A tyrosine on one helix, beside a set of strands and a cluster of basic side chains, marked the binding site on the target, the protein component of bacterial ribonuclease P. All structures and binding outcomes described here were predicted by computer, and none was measured.

Target sequence: MGRYSFEKKWKVRKRQHYQAIYQEGRRLHSRNFVIVLRENSEGTVRFGITVGKKVGNAVKRNRIKRLLREYFRLNRDAFRGSTDIVVIARKDISSLNYRDVSSELNAVLKGR

Starting minibinder, 70 residues: SEEEELEKLMGDPEAFNIIKTIFRILDVSAKSDEDDAIDMVEVFFEHFGLDPKKYEKQIRKVVKAMMKAQ

This is the structural model for those sequences.
């Protein structure tokens, strides 16, 4: 069960789960992201990332995906309960570094 | 109804429902960037396992019409 199995545990994978999250989930907004949250019955937190083409070329989009994955990896234990979280990036945020992403998401997701 | 006509134009009720969902989640309005809305619809189609190239013309028409109806 290597790293591939571990990644599946933390990832929103099923089409029907994405549909439920987007249709029924609670929306939160930050300066650069739209975040959709929905309780699940899986006993764990799961993360999804959506990056629009307006964010930039493939290099820029992959960089933002990596920053967001790193944020979730480093902060997954801070998210208690059974919650699906999808973060949507839709504009050019190529100037953001990890500290910027972490600060912005903490302010929204950690109850401030 | 206008919604029924847009659904028929899309040719797929699931695909049309995805577009409606995007408009709601991202607060798409008449003032929004049309190309950004189309881009996000195509990205979400991929998430839902639909080929956006199959629906390319319909997506453009439906998004444009829905933005005008805002």
């Amino acid at each position: 069960m290597g790293r591939y199995s571990f990644e599946k545990k933390w990832k929103v994978r099923k089409r029907q789960h994405y549909q439920a999250i987007y249709q029924e989930g609670r929306r939160l907004h930050s300066r650069n992201f739209v975040i959709v949250l929905r309780e699940n019955s899986e006993g764990t937190v799961r993360f999804g990332i959506t990056v629009g083409k307006k964010v930039g070329n493939a290099v820029k989009r992959n960089r933002i995906k990596r920053l967001l994955r790193e944020y979730f990896r480093l902060n997954r234990d801070a998210f208690r309960g059974s919650t699906d979280i999808v973060v949507i990036a839709r504009k050019d945020i190529s100037s953001l570094n990890y500290r910027d992403v972490s600060s912005e998401l903490n302010a929204v997701l950690k109850g401030r | 109804s206008e919604e029924e006509e847009l659904e028929k134009l899309m040719g797929d009720p699931e695909a049309f429902n995805i577009i409606k969902t995007i408009f709601r989640i991202l607060d798409v309005s008449a003032k929004s960037d049309e190309d950004d809305a189309i881009d996000m619809v195509e990205v979400f189609f991929e998430h839902f396992g639909l080929d956006p190239k199959k629906y390319e013309k319909q997506i453009r028409k439906v998004v444009k019409a829905m933005m005008k109806a805002q």

Each trial altered the parent sequence, the best binder up to that point. Substituted residues belong to the binder, and their contact partners to the target.

Trial 1 changed isoleucine 25 to valine and aspartate 36 to glutamate. Ile25 had touched Tyr22 and hydrogen-bonded to Arg27 through backbone; Asp36 had touched Lys54 and paired with Arg90. Predicted affinity climbed, and both substitutions were retained. These contacts persisted, while binder Asp39 gained a hydrogen bond to the Lys54 backbone and binder Glu46 a salt bridge to Lys53, suggesting a closer fit to the basic cluster.

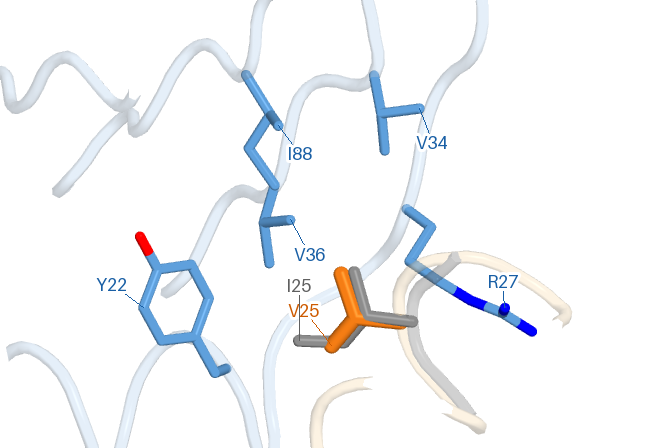
Isoleucine 25 to valine near Tyr22 and Arg27, with the old side chain gray, the new one orange and target residues blue. Throughout, dashed lines are the polar contacts of just the one model drawn; the discussion ignores those that don't recur across predictions.

Trial 2 changed glutamate 36 to leucine and aspartate 39 to serine, replacing the partners of Arg90 and of the Lys53 and Lys54 backbone. In silico, this looked like a downgrade. Both new residues touched only Lys54; losing the salt bridge and hydrogen bonds probably cost binding.

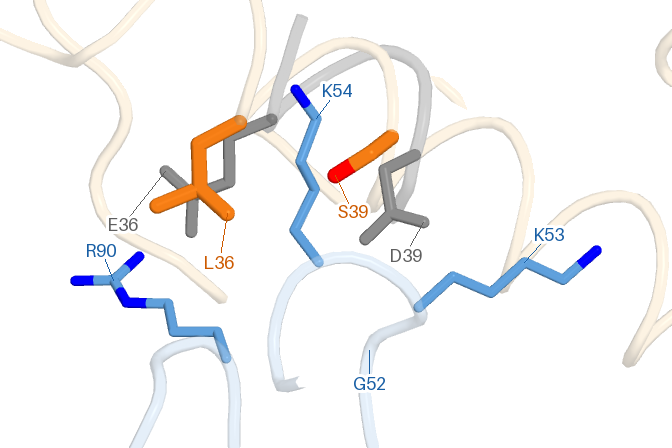
Glutamate 36 to leucine and aspartate 39 to serine, near Lys53, Lys54 and Arg90.

Trial 3 changed aspartate 39 to valine, phenylalanine 44 to arginine and phenylalanine 48 to isoleucine. Asp39 had engaged the lysines, Phe44 Tyr22 and Thr50, and Phe48 the helix from Arg15 to Tyr22. The modelled hold loosened sharply, and the binder could not be placed reliably. Lost aromatic packing and a more positive charge may both have contributed.

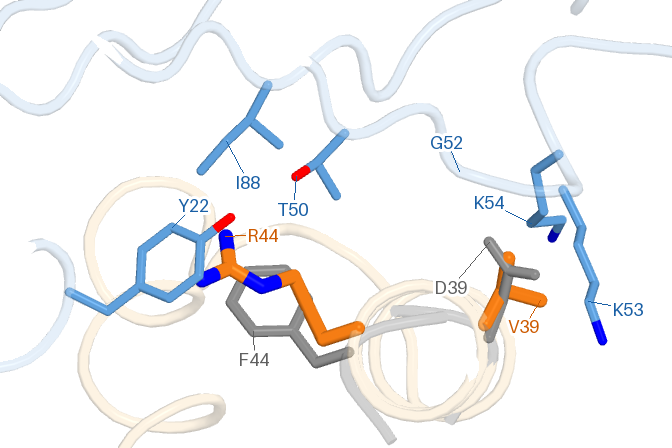
Aspartate 39 to valine and phenylalanine 44 to arginine, overlaid on the parent's pose near Tyr22, Thr50 and Lys53.

Trial 4 changed glutamate 14 to aspartate and leucine 26 to tyrosine. Glu14 had grazed Gln19, and Leu26 had nestled against Val34, Ile88 and Arg90. The predicted complex seemed far more loosely bound, with no dependable arrangement. Tyrosine was perhaps too bulky for the leucine's niche.

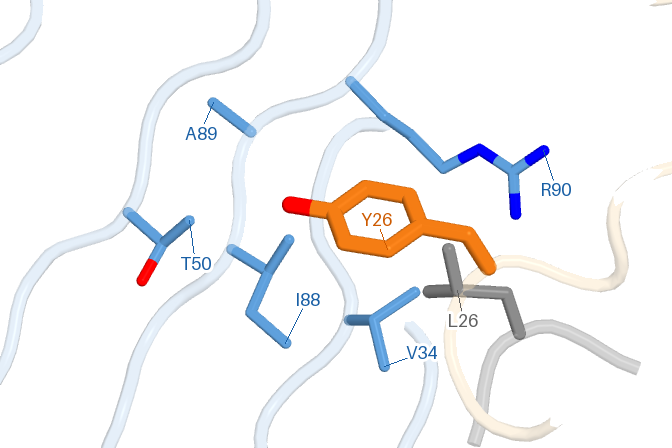
Leucine 26 to tyrosine, near Val34, Ile88 and Arg90.

Trial 5 changed serine 32 to tyrosine, at a loop position without a stable target contact. Predicted binding was much weaker, and the binder's placement was uncertain. The contacts offered no explanation.

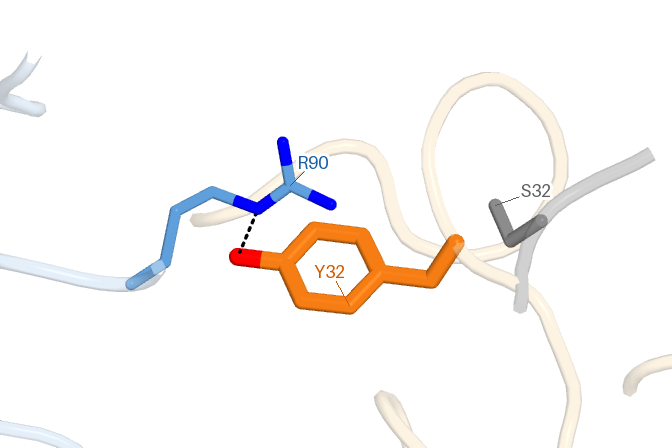
Serine 32 to tyrosine, near Arg90.

Trial 6 changed threonine 21 to glutamine, where the threonine had lain against Tyr22 and Gln23. Computed affinity slipped. Gln21 kept only Gln23, although binder Arg24 gained a hydrogen bond to the Gly25 backbone. The compact threonine probably fitted the ring better.

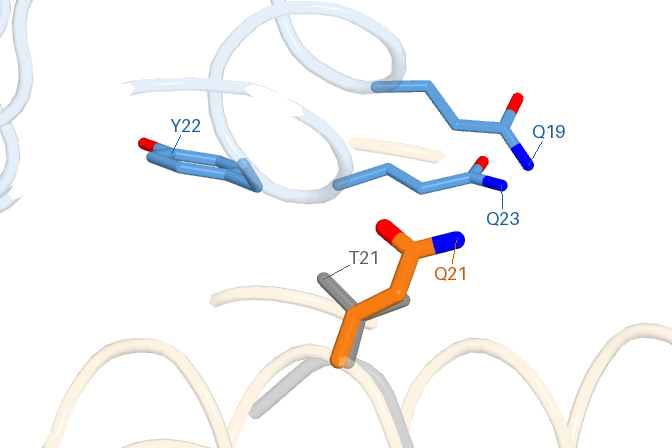
Threonine 21 to glutamine, near Tyr22 and Gln23.

Trial 7 changed histidine 47, which had touched Tyr18, to leucine. In silico, this looked like an upgrade, and it was carried forward. Leu47 reached both Tyr18 and Tyr22, and binder Glu42 paired with Lys53. Contact with both rings plausibly helped.

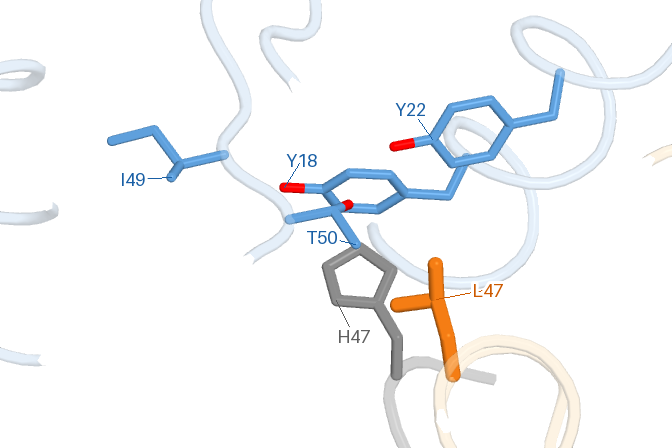
Histidine 47 to leucine, near Tyr18 and Tyr22.

Trial 8 changed serine 29 to lysine, serine 32 to tyrosine and leucine 47 to glutamine. Only Leu47, against the two tyrosines, had made steady contacts. The modelled hold loosened. Gln47 hydrogen-bonded to Tyr22 and Thr50, but Tyr32 and binder Lys31 crowded Arg90, which lost binder Leu26 and Glu36. The salt bridge from binder Asp27 to Arg27 also broke. These losses may have outweighed the new bonds.

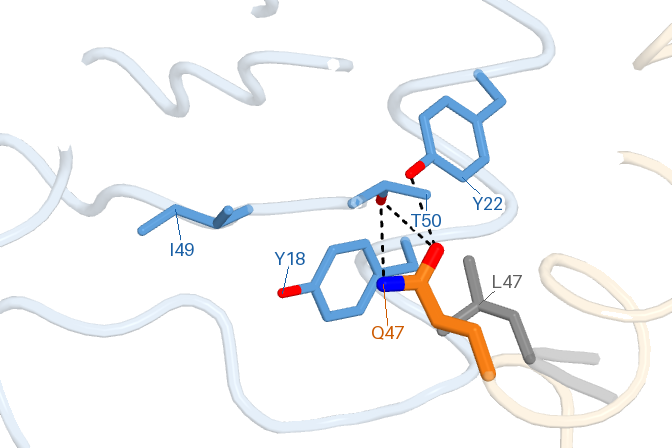
Leucine 47 to glutamine, near Tyr18, Tyr22 and Thr50.

Trial 9 changed threonine 21 to glutamine, serine 32 to tyrosine and aspartate 33 to serine. Thr21 had touched Tyr22 and Gln23, Ser32 nothing steadily, and Asp33 had paired with Lys54. The predicted complex seemed far looser and had no trustworthy geometry. The first two substitutions had each been unfavorable alone, and the third removed a complementary charge.

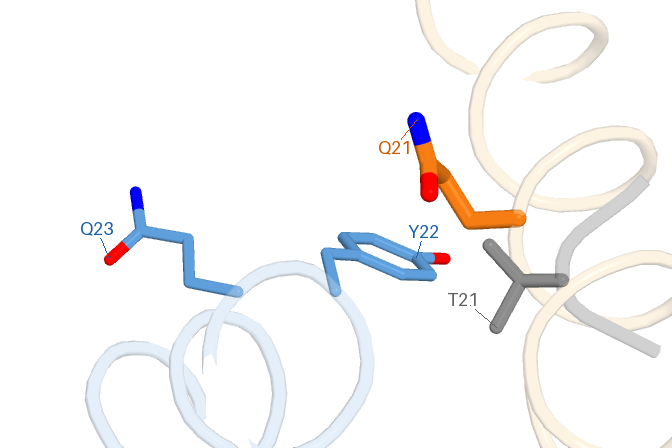
Threonine 21 to glutamine, beside Tyr22 and Gln23.

Trial 10 changed leucine 47 to glutamine, phenylalanine 48 to methionine and leucine 50 to valine. Leu47 and Phe48 had covered Tyr18 and Tyr22, Phe48 also touched Gln19, and Leu50 had no steady partner. Predicted binding was stronger, and all three entered the parent sequence. Gln47 kept both rings and hydrogen-bonded to Tyr22 and Thr50, Met48 touched Gln19 and Tyr22, and Val50 remained unengaged. Glutamine probably suited this partly polar surface, although its effect was not isolated.

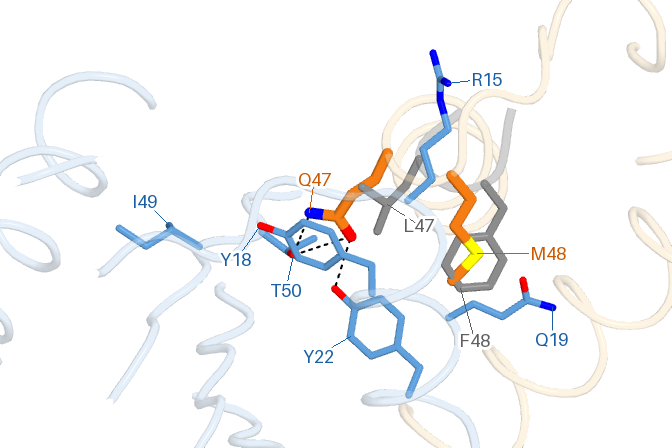
Leucine 47 to glutamine and phenylalanine 48 to methionine, near Tyr18, Gln19, Tyr22 and Thr50.

Trial 11 changed threonine 21 to glutamine, serine 32 to tyrosine and alanine 37 to valine. Only Thr21 had steady partners, Tyr22 and Gln23. Computed affinity fell. Gln21 kept both and Val37 gained none. Tyr32 hydrogen-bonded to Arg90 while binder Leu26 lost its packing and backbone bond there, apparently a poor exchange.

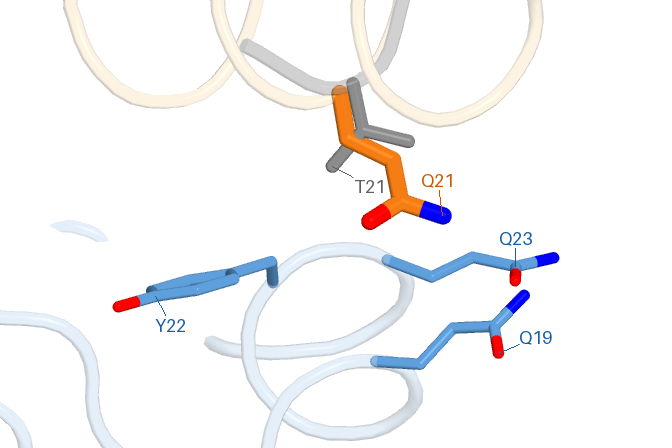
Threonine 21 to glutamine, near Gln19, Tyr22 and Gln23.

Trial 12 changed serine 32 to tyrosine, methionine 40 to isoleucine and valine 43 to glutamate. Ser32 had been free, Met40 against Gly52 and Val43 against Lys53. In silico, this looked like a large downgrade. Tyr32 met Arg90, Ile40 moved to Ile88, and Glu43 paired with Lys53. The added salt bridge seemingly could not offset binder Leu26 losing Arg90 and binder Phe44 losing Thr50.

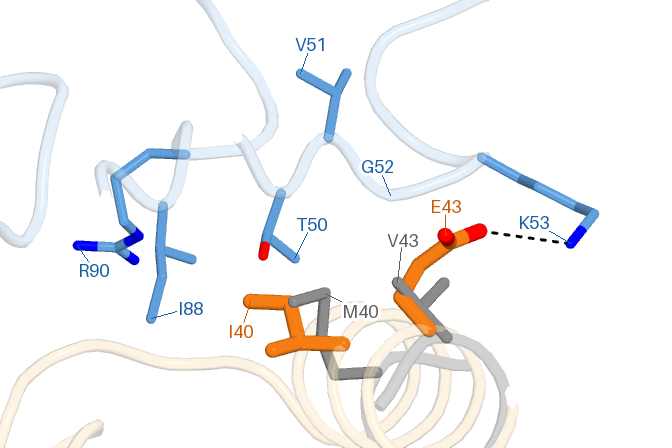
Methionine 40 to isoleucine and valine 43 to glutamate, near Gly52, Lys53 and Ile88.

Trial 13 changed serine 32 to tyrosine, aspartate 33 to serine and alanine 69 to methionine. Their only contact had been Asp33 brushing Lys54. The modelled hold loosened greatly. Ser33 and Met69 found no partner, and Tyr32 again lay against Arg90, probably at the expense of binder Leu26, which lost that contact.

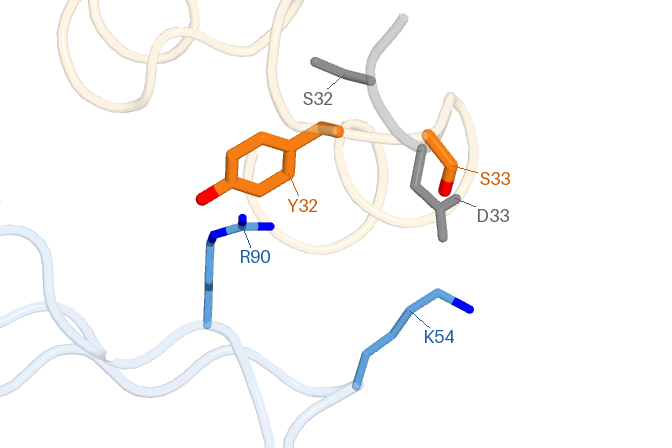
Serine 32 to tyrosine and aspartate 33 to serine, near Lys54 and Arg90.

Trial 14 changed threonine 21 to glutamine, serine 32 to tyrosine and methionine 40 to isoleucine. Thr21 had touched Tyr22 and Gln23, Met40 Gly52, and Ser32 nothing steadily. The predicted complex seemed much more loosely bound. Gln21 only skimmed the target helix, Ile40 shifted to Ile88, and Tyr32 replaced binder Leu26 at Arg90, suggesting poorer seating across the site.

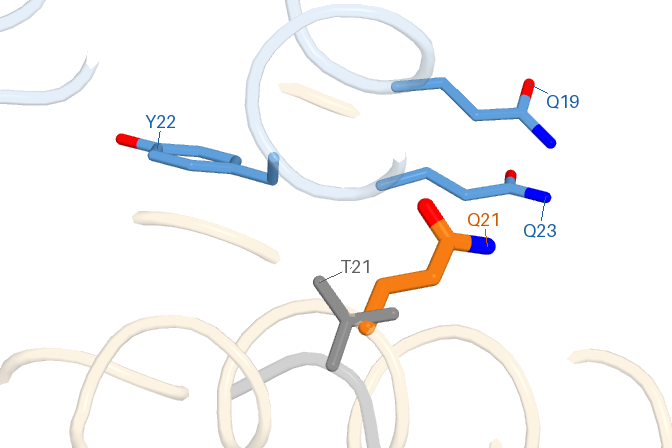
Threonine 21 to glutamine, beside Gln19, Tyr22 and Gln23.

Trial 15 changed leucine 26 to glutamate, methionine 40 to glycine and glutamate 42 to aspartate. Leu26 had contacted Ile88 and Arg90, Met40 Gly52, and Glu42 Lys53. Predicted binding was far weaker, with no reliable placement. A charge against nonpolar Ile88, a helix-weakening glycine and a shorter acid were all plausible causes.

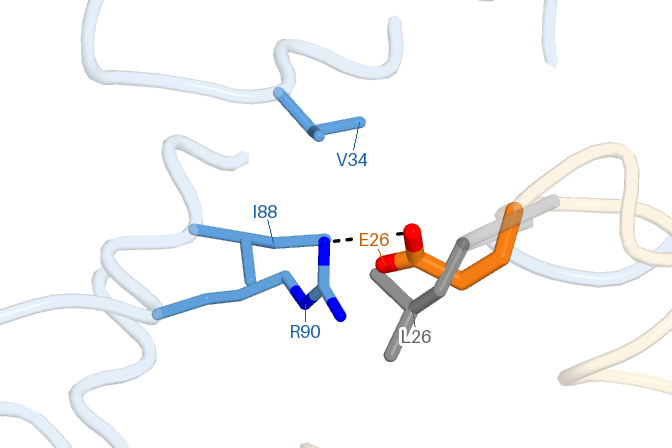
Leucine 26 to glutamate, near Val34, Ile88 and Arg90.

Trial 16 changed aspartate 33 to proline, glutamate 36 to tyrosine and methionine 40 to isoleucine. Both acids had touched Lys54, Glu36 had paired with Arg90, and Met40 had covered Gly52. Computed affinity dropped steeply. Pro33 made no steady contact, Ile40 met Thr50 and Ile88, and Tyr36 lay against Arg90, which lost binder Leu26. The ring probably could not replace the salt bridge.

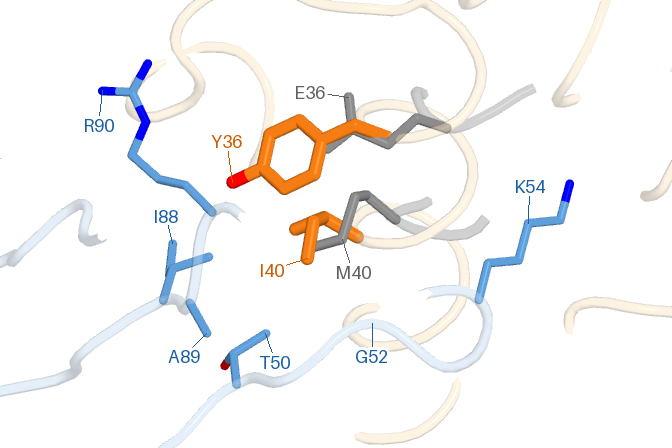
Glutamate 36 to tyrosine and methionine 40 to isoleucine, near Thr50, Ile88 and Arg90.

Trial 17 changed valine 25 to isoleucine, aspartate 33 to serine and glutamine 47 to leucine. Val25 had touched Tyr22, Asp33 had grazed Lys54, and Gln47 had engaged Tyr18, Tyr22 and Thr50. In silico, this looked like a major downgrade. Ile25 kept Tyr22, but Ser33 was unengaged, Leu47 made only glancing contacts, and binder Glu36 lost Arg90. Leucine had been favorable beside Phe48, so its value may have depended on its neighbors.

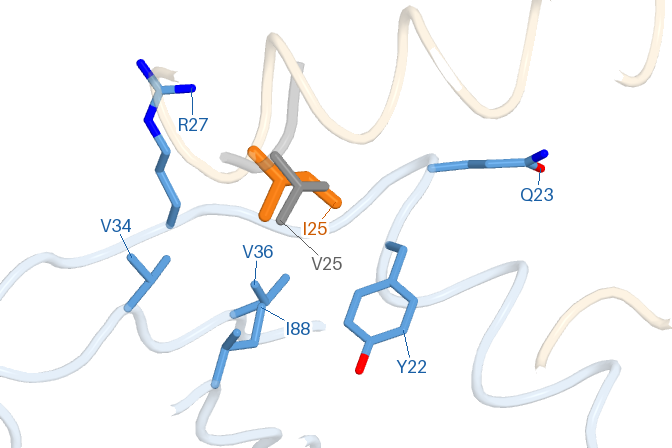
Valine 25 to isoleucine, near Tyr22 and Arg27.

The best design came from trial 10 and was predicted to bind far better than the start, with a confidently modelled interface. It carried Val25, Glu36, Gln47, Met48 and Val50.

Final sequence: SEEEELEKLMGDPEAFNIIKTIFRVLDVSAKSDEDEAIDMVEVFFEQMGVDPKKYEKQIRKVVKAMMKAQ

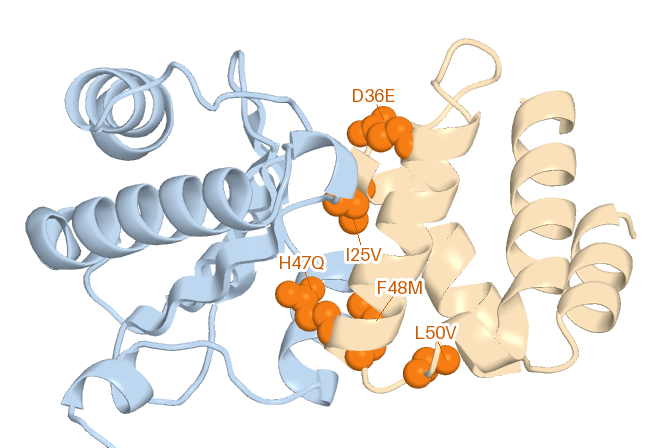
The final complex, with the target pale blue, the binder pale orange and side chains differing from the start as orange spheres.

The predictions favored surrounding target Tyr22 with compact side chains at binder positions 21 and 25, hydrophobic ones at 44 and 48, and a glutamine at 47 that also reached target Tyr18 and Thr50. They favored binder Leu26 against target Ile88 and Arg90, with Met40 over target Gly52. Acids suited the target's basic residues: binder Asp27 for Arg27, Glu36 for Arg90, and Asp39 and Glu42 for Lys53. They disfavored glutamine at 21, tyrosine at 32, and combinations that replaced Leu26 or Met40 or removed the acids at 33, 36 or 39. New contacts with target Arg90 did not pay when binder Leu26 lost its own.